# Fitting a helical minibinder to a halobacterial Tfx domain

A surface that mixes charged and nonpolar groups poses a double problem: a binder must cover the nonpolar parts without stranding charges away from water or a partner. Here, on the Tfx C-terminal domain-containing DNA binding protein from Halobacteria, proline, methionine and tyrosine lay among aspartates and lysines. All structures and binding outcomes were computed, not measured.

Target sequence: MSRANVSSVEASARDNVERAKETVAFAEALSAPVRVEIPAGTDLYDAPQRVYDACDEAGVKVSQTAPDLMKTIGERAGDAVYGREVRERLLVTVAADGRIRVR

Starting binder sequence: MSLVEVLDERRPDFPDYNRDLYLLFEYAKYLDRKINRGEYERTREGLEHAAESYYEIYDELSEEEKEKLKEEMELLREYIYRLFEKIDEKERQQ

This is the structural model for those sequences.
């Protein structure tokens, strides 16, 4: 097998791994045991408590710190914020292993 | 000068300002305001999560970062502990 052929195979394999990671992440978000809506108008500093309350009730341990939650949710609320108010309804999902996704 | 005032006054001047510590401090201040409004049960749960966050941040710091941020970490830890005491005092006064 030539060097060019090996390089092409490696690049294709790497692309397939990245696609698989994206598919797994999407499927996990759809099947997450905890789903928390963050309404428009919510104070960003209240958002971690909403997530923690839902997870505590469901028996799921969140794997991220309160600052991590604020950063992840705040990035999603990003350019629409003129303070710390969430300007659009967000969906936070928490997987069984405690990983979160924000849509 | 209160602990909150010390932390607020010194944040811009700290050469190794850590965003996780800043956000945790802001979260603790938010919880402090909820204590003042009489929201004890949910706020105590929030404080437990804040304390857990503190130790996770500490565990994630390198030894160099721990030395550089020692003063900030100690002040923040003391503030969080004082908020637990504050809730207990307020509940006893009900």
């Amino acid at each position: 097998m030539s060097r060019a052929n090996v390089s092409s195979v490696e690049a294709s394999a790497r692309d397939n791994v990245e696609r698989a990671k994206e598919t797994v992440a999407f499927a996990e978000a759809l099947s997450a045991p905890v789903r928390v809506e963050i309404p428009a108008g919510t104070d960003l500093y209240d958002a971690p408590q909403r997530v923690y309350d839902a997870c505590d009730e469901a028996g799921v341990k969140v794997s991220q710190t309160a600052p991590d939650l604020m950063k992840t949710i705040g990035e999603r609320a990003g350019d629409a914020v003129y303070g710390r108010e969430v300007r659009e309804r967000l969906l936070v999902t928490v997987a069984a292993d405690g990983r979160i996704r924000v849509r | 000068m209160s602990l909150v005032e010390v932390l607020d006054e010194r944040r811009p001047d700290f050469p190794d300002y850590n965003r996780d510590l800043y956000l945790l401090f802001e979260y603790a201040k938010y919880l402090d305001r909820k204590i003042n409004r009489g929201e004890y049960e949910r706020t105590r749960e929030g404080l437990e999560h804040a304390a857990e966050s503190y130790y996770e941040i500490y565990d994630e710091l390198s030894e160099e970062e721990k030395e550089k941020l020692k003063e900030e970490m100690e002040l923040l830890r003391e503030y969080i502990y004082r908020l637990f005491e504050k809730i207990d005092e307020k509940e006893r006064q009900q």

The 94-residue binder met the target with helices 2 and 3. Each design introduced substitutions into the template, the best binder so far.

## 1. R33M+E52F+I57G

Binder R33 lay near the similarly charged target R84, E52 formed a salt bridge with target K61, and I57 grazed target P67. Predicted affinity fell sharply, and no reliable binding mode emerged. The lost bridge or a helix loosened by glycine may have contributed.

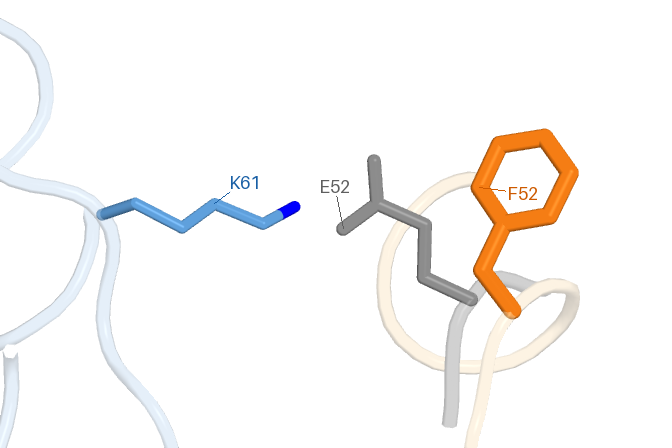
E52F near target K61, overlaid on the template's pose, with the old side chain gray, the new orange and target residues blue. Here and below, any dashes link polar atoms that lie close in one sampled model; the text follows the consensus of the predictions, so the two can differ.

## 2. G46N+E56N

In helix 3, G46 brushed target Q49 and E56 rested against target T65. The predicted loss was large, leaving the binder's placement uncertain. Asparagine might have crowded the space that glycine left open, though neither substitution was tested alone.

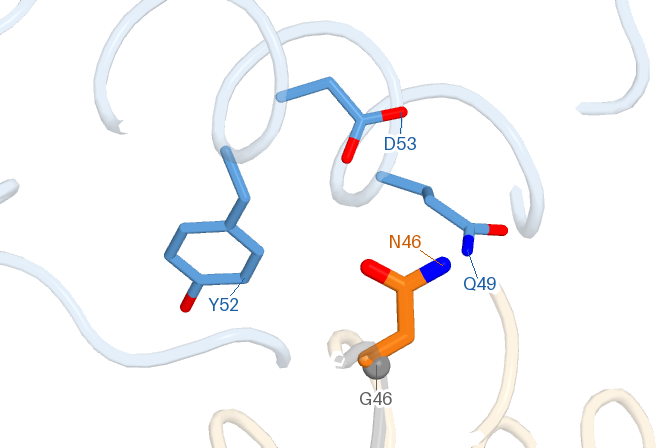
G46N near target Q49, Y52 and D53, overlaid on the template's pose.

## 3. H49Y

Binder H49 lay against target Y52 and hydrogen-bonded to target D56. Predicted affinity fell, and the complex could not be modelled with confidence. The longer tyrosine may have been unable to make both contacts.

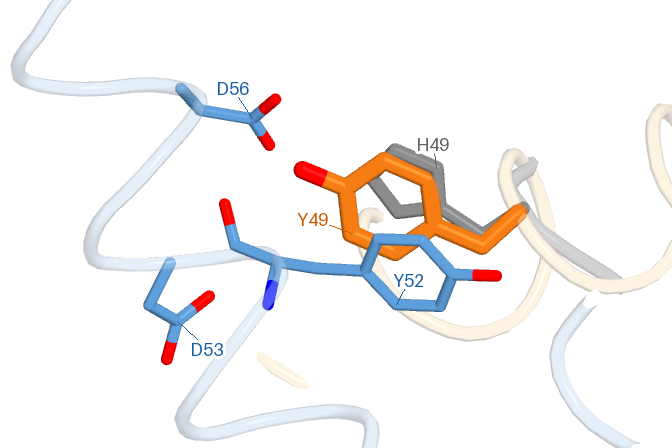
H49Y near target Y52, D53 and D56, overlaid on the template's pose.

## 4. Y30H

Y30, in helix 2, touched target Y45 and D46, hydrogen-bonding to the latter. Predicted affinity rose, and this design became the template. Histidine kept the Y45 contact and hydrogen-bonded to both target D46 and R84, while binder K34 gained a salt bridge to D46. A compact ring able to donate and accept hydrogen bonds probably suited this polar edge.

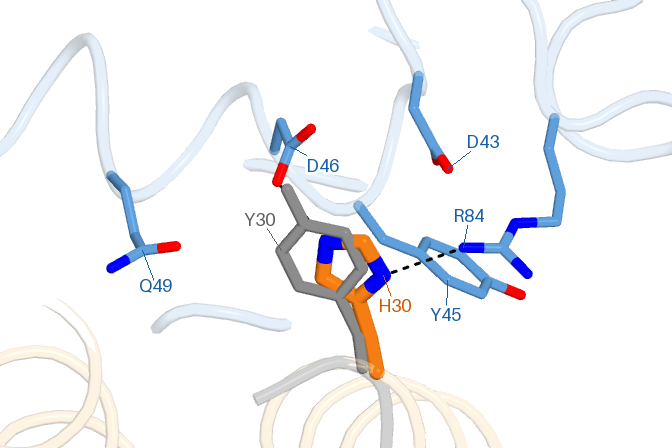
Y30H among target D43, Y45, D46, Q49 and R84.

## 5. R19E+E60R

Binder R19 pressed against target K71, another cation, while E60 had no lasting partner. The pair brought a predicted gain and was carried forward. E19 only skimmed target K71, V81 and Y82, but R60 formed a salt bridge with target D68. Both reversals plausibly improved charge matching, although their contributions could not be separated.

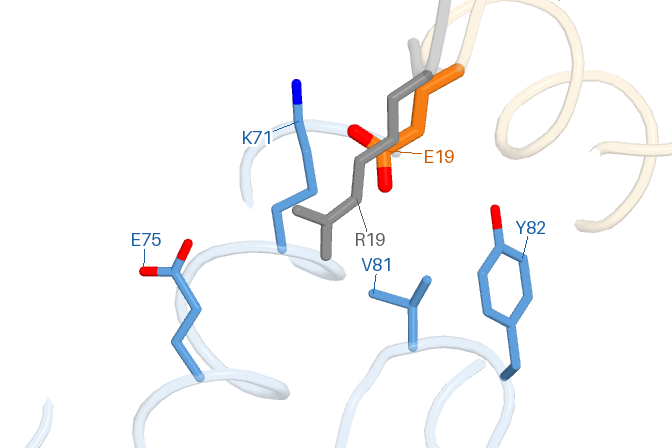
R19E beside target K71, E75, V81 and Y82.

## 6. L24R+H30Y+R42K

Binder L24 covered target P67, H30 engaged target Y45 and D46, and R42 bonded to target Q49 and D53. A large predicted loss followed. R24 reached target D68 and K42 kept a bridge to D53, but the binder moved, separating its Y27 from target P48 and its K34 from D46 and Q49. The new ion pair apparently could not offset this rearrangement.

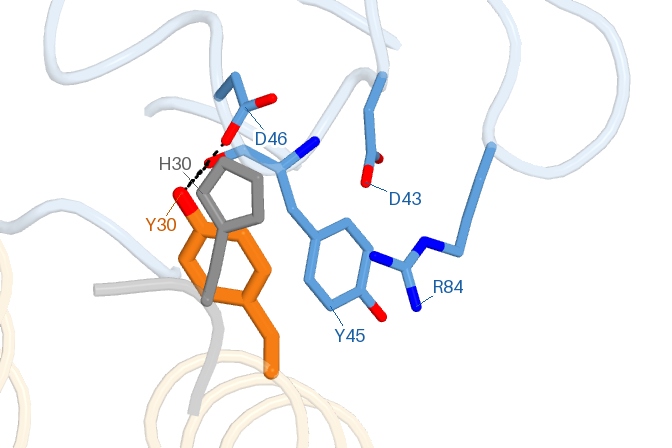
H30Y beside target D43, Y45, D46 and R84.

## 7. R82Q

R82, in helix 4, made no persistent contact with the target. Predicted affinity held level, and the template stayed. Glutamine was likewise outside the interface.

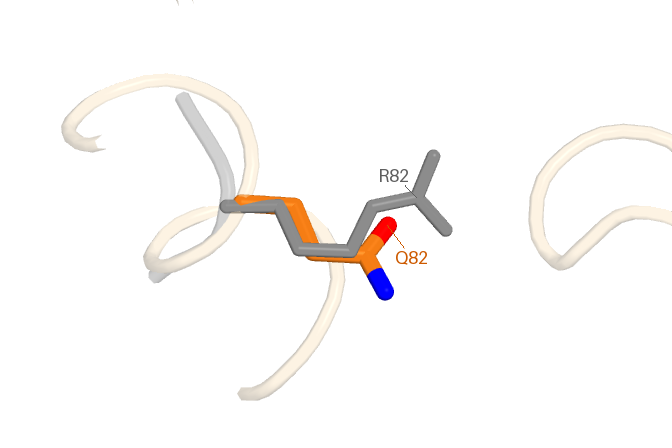
R82Q, with no target residue close enough to draw.

## 8. D20L

Binder D20 formed a salt bridge with target K71 but sat near the acidic target D68. Predicted affinity scarcely moved, so leucine was not adopted. It lay against target P67 and D68, and binder E19 took over the K71 bridge. Hydrogen bonds lost from binder K34 and H49 may have cancelled any benefit.

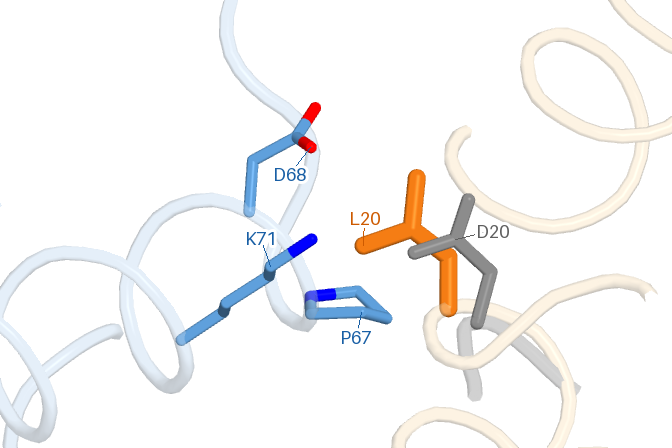
D20L near target P67, D68 and K71, with the old binder overlaid on the new pose.

## 9. A51K

A51 belonged to helix 3 but did not engage the target. There was no appreciable predicted gain or loss. Lysine found no partner either, and alanine remained.

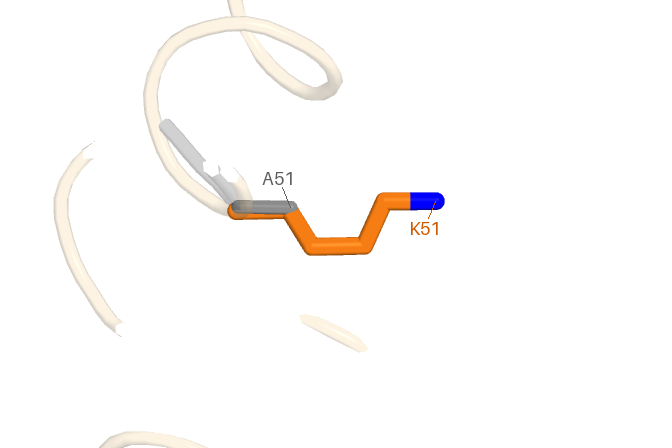
A51K, with no target residue within drawing range.

## 10. V4K+D20L+T43A

Binder V4 lay outside the interface in helix 1, D20 paired with target K71, and T43 grazed target Q49. Predicted affinity rose, making this the new template. L20 again met target P67 and D68, and binder E19 bridged to K71. Neither K4 nor A43 held a target contact, and D20L alone had been neutral, so the contacts left the gain unexplained.

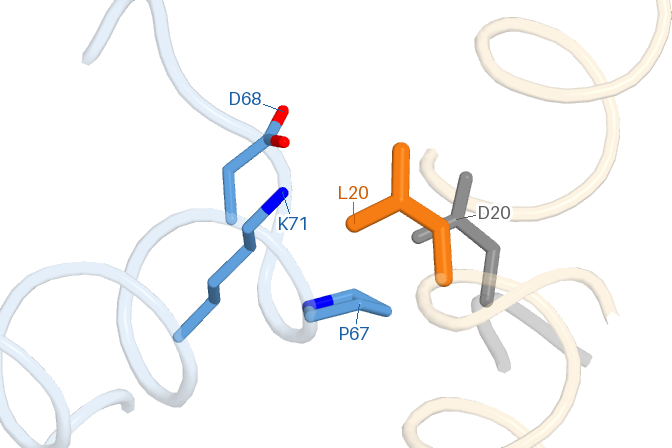
D20L beside target P67, D68 and K71.

## 11. E26V+Y27I+H49V

Binder E26 leaned on target Y45, Y27 spanned target P48, A66 and M70, and H49 touched target Y52. Predicted affinity dropped steeply, with no dependable arrangement of the complex. Shorter, β-branched side chains probably covered these surfaces poorly and may also have weakened the helices.

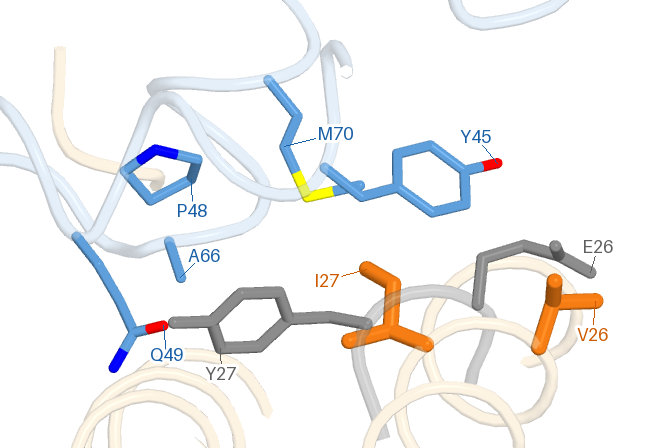
Y27I and E26V near target Y45, P48, Q49, A66 and M70, overlaid on the template's pose.

## 12. E56V

Binder E56 rested against target T65. Valine left predicted affinity essentially unchanged and was not retained. It preserved the contact, suggesting that the carboxylate was dispensable.

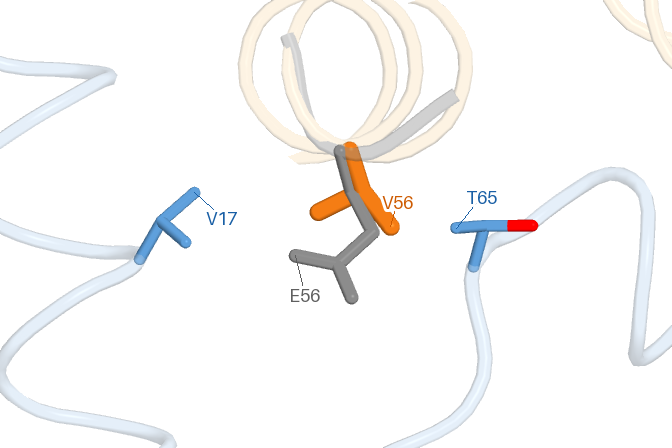
E56V near target V17 and T65, with the old binder overlaid on the new pose.

## 13. E91M

E91, near the end of helix 4, had no regular target partner. The predicted effect was negligible, and the template stood. Methionine also stayed clear of the target.

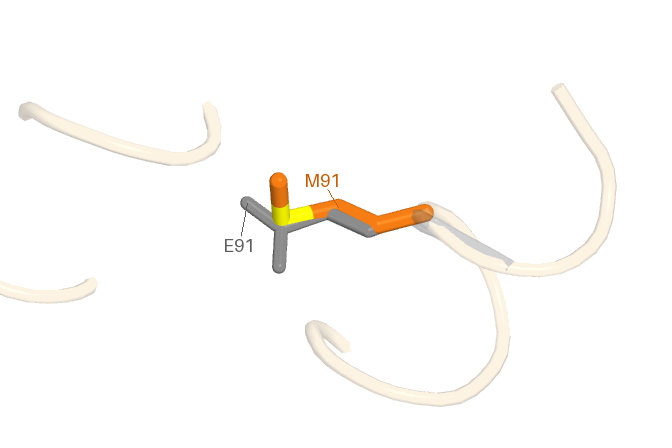
E91M, with the old binder overlaid on the new pose and no target residue nearby.

## 14. E52S

In this template, binder E52 only brushed target K61. Predicted affinity stayed about level, and serine was not carried forward. It lost that contact, which was probably already too marginal to matter.

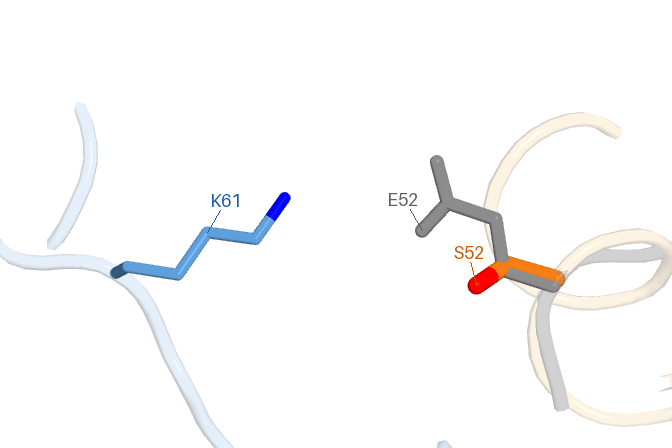
E52S near target K61.

## 15. L23A+L31E

Binder L23 nestled among target P67, M70 and K71, while L31 grazed target Q49. The result was a large predicted loss. A23 held only P67, and E31 still scarcely reached Q49. Lost nonpolar coverage was a likely cause, although charge at position 31 could also have disturbed the binder.

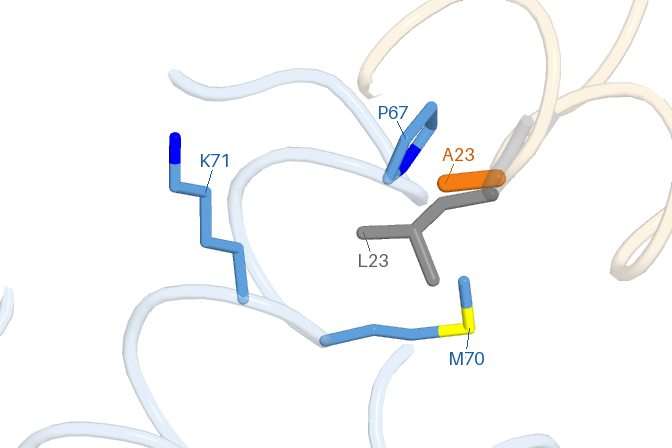
L23A beside target P67, M70 and K71.

## 16. L20W+R60K

Binder L20 touched target P67 and D68, and R60 formed a salt bridge with D68. Predicted affinity fell. W20 engaged target T65 and P67, K60 lost the bridge, and the binder repositioned, parting its L23 from target K71. Tryptophan's bulk, lysine's shorter reach or both may have been responsible.

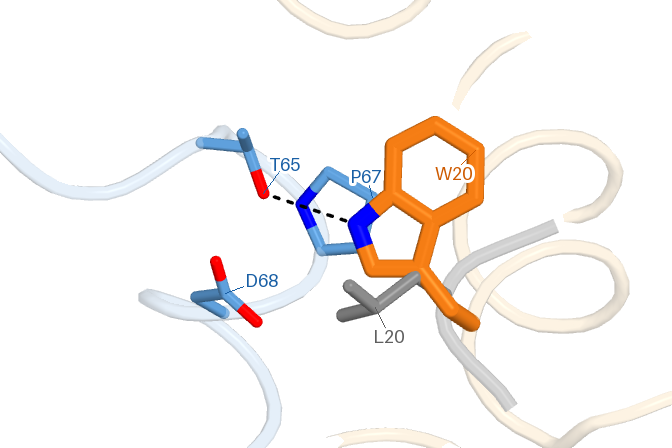
L20W near target T65, P67 and D68, with the old binder overlaid on the new pose.

## 17. L20D+K29I

Binder L20 lay against target P67 and D68, whereas K29 had no stable target contact. Predicted affinity was little altered, and the template remained. I29 found no partner, and D20 reclaimed target K71 from binder E19. As in design 8, the two arrangements appeared roughly equivalent.

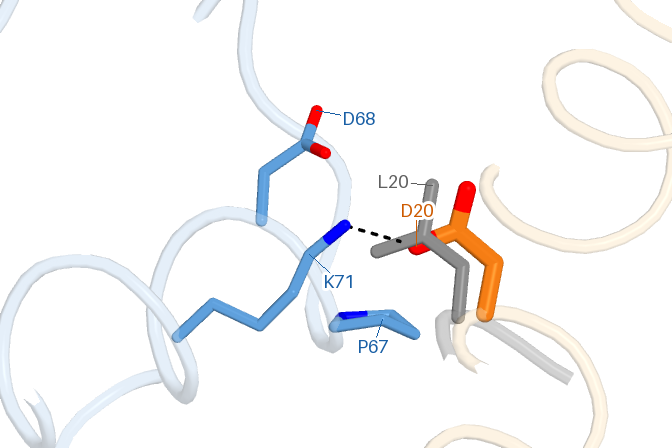
L20D beside target P67, D68 and K71.

## 18. L23A+L24K

Binder L23 and L24 shared target P67, with L23 also reaching target M70 and K71. Predicted affinity fell heavily. A23 merely skimmed M70 and K71, while K24 bridged to target D68. The binder slid, and its Y27 left target P48, as in design 6. A salt bridge again seemed a poor replacement for leucine packing.

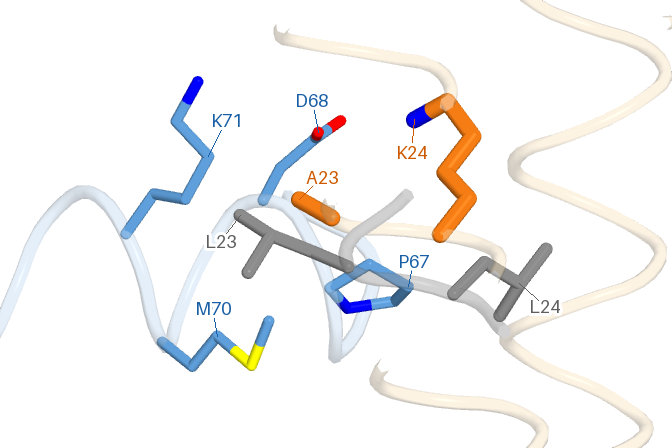
L23A and L24K among target P67, D68, M70 and K71.

## What the target favored

Design 10 was the best overall. It carried V4K, R19E, D20L, Y30H, T43A and E60R, with a confidently modelled interface and a large predicted gain over the start.

Final binder sequence: MSLKEVLDERRPDFPDYNELLYLLFEYAKHLDRKINRGEYERAREGLEHAAESYYEIYDRLSEEEKEKLKEEMELLREYIYRLFEKIDEKERQQ

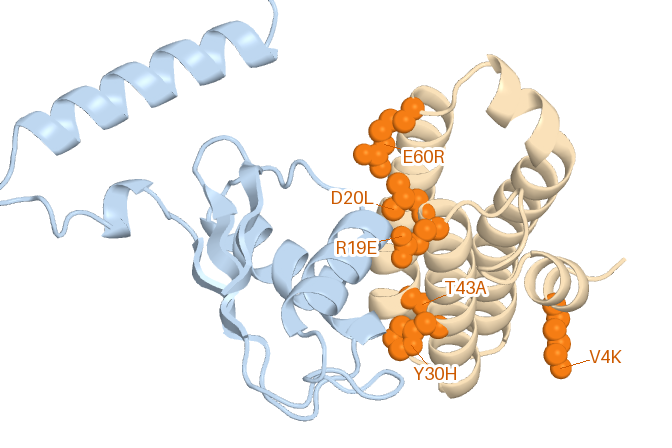
The final complex, with the target pale blue, the binder pale orange and side chains differing from the start as orange spheres.

The predictions favored a nonpolar center on helix 2: binder L23 and L24 over target P67, and Y27 across target P48, A66 and M70. Every design altering these residues lost predicted affinity, although each carried other substitutions too.

Around that center, they favored matched polar groups: binder H30 near target D46 and R84, K34 at target D46, R42 at target D53, E19 near target K71 and R60 at target D68. Histidine was preferred to tyrosine at binder positions 30 and 49.

Binder position 20 accepted leucine or aspartate, 52 serine and 56 valine, while single substitutions outside the interface made little predicted difference. The results cautioned against shrinking L23 or Y27, putting a cation at 24, or combining tryptophan at 20 with lysine at 60.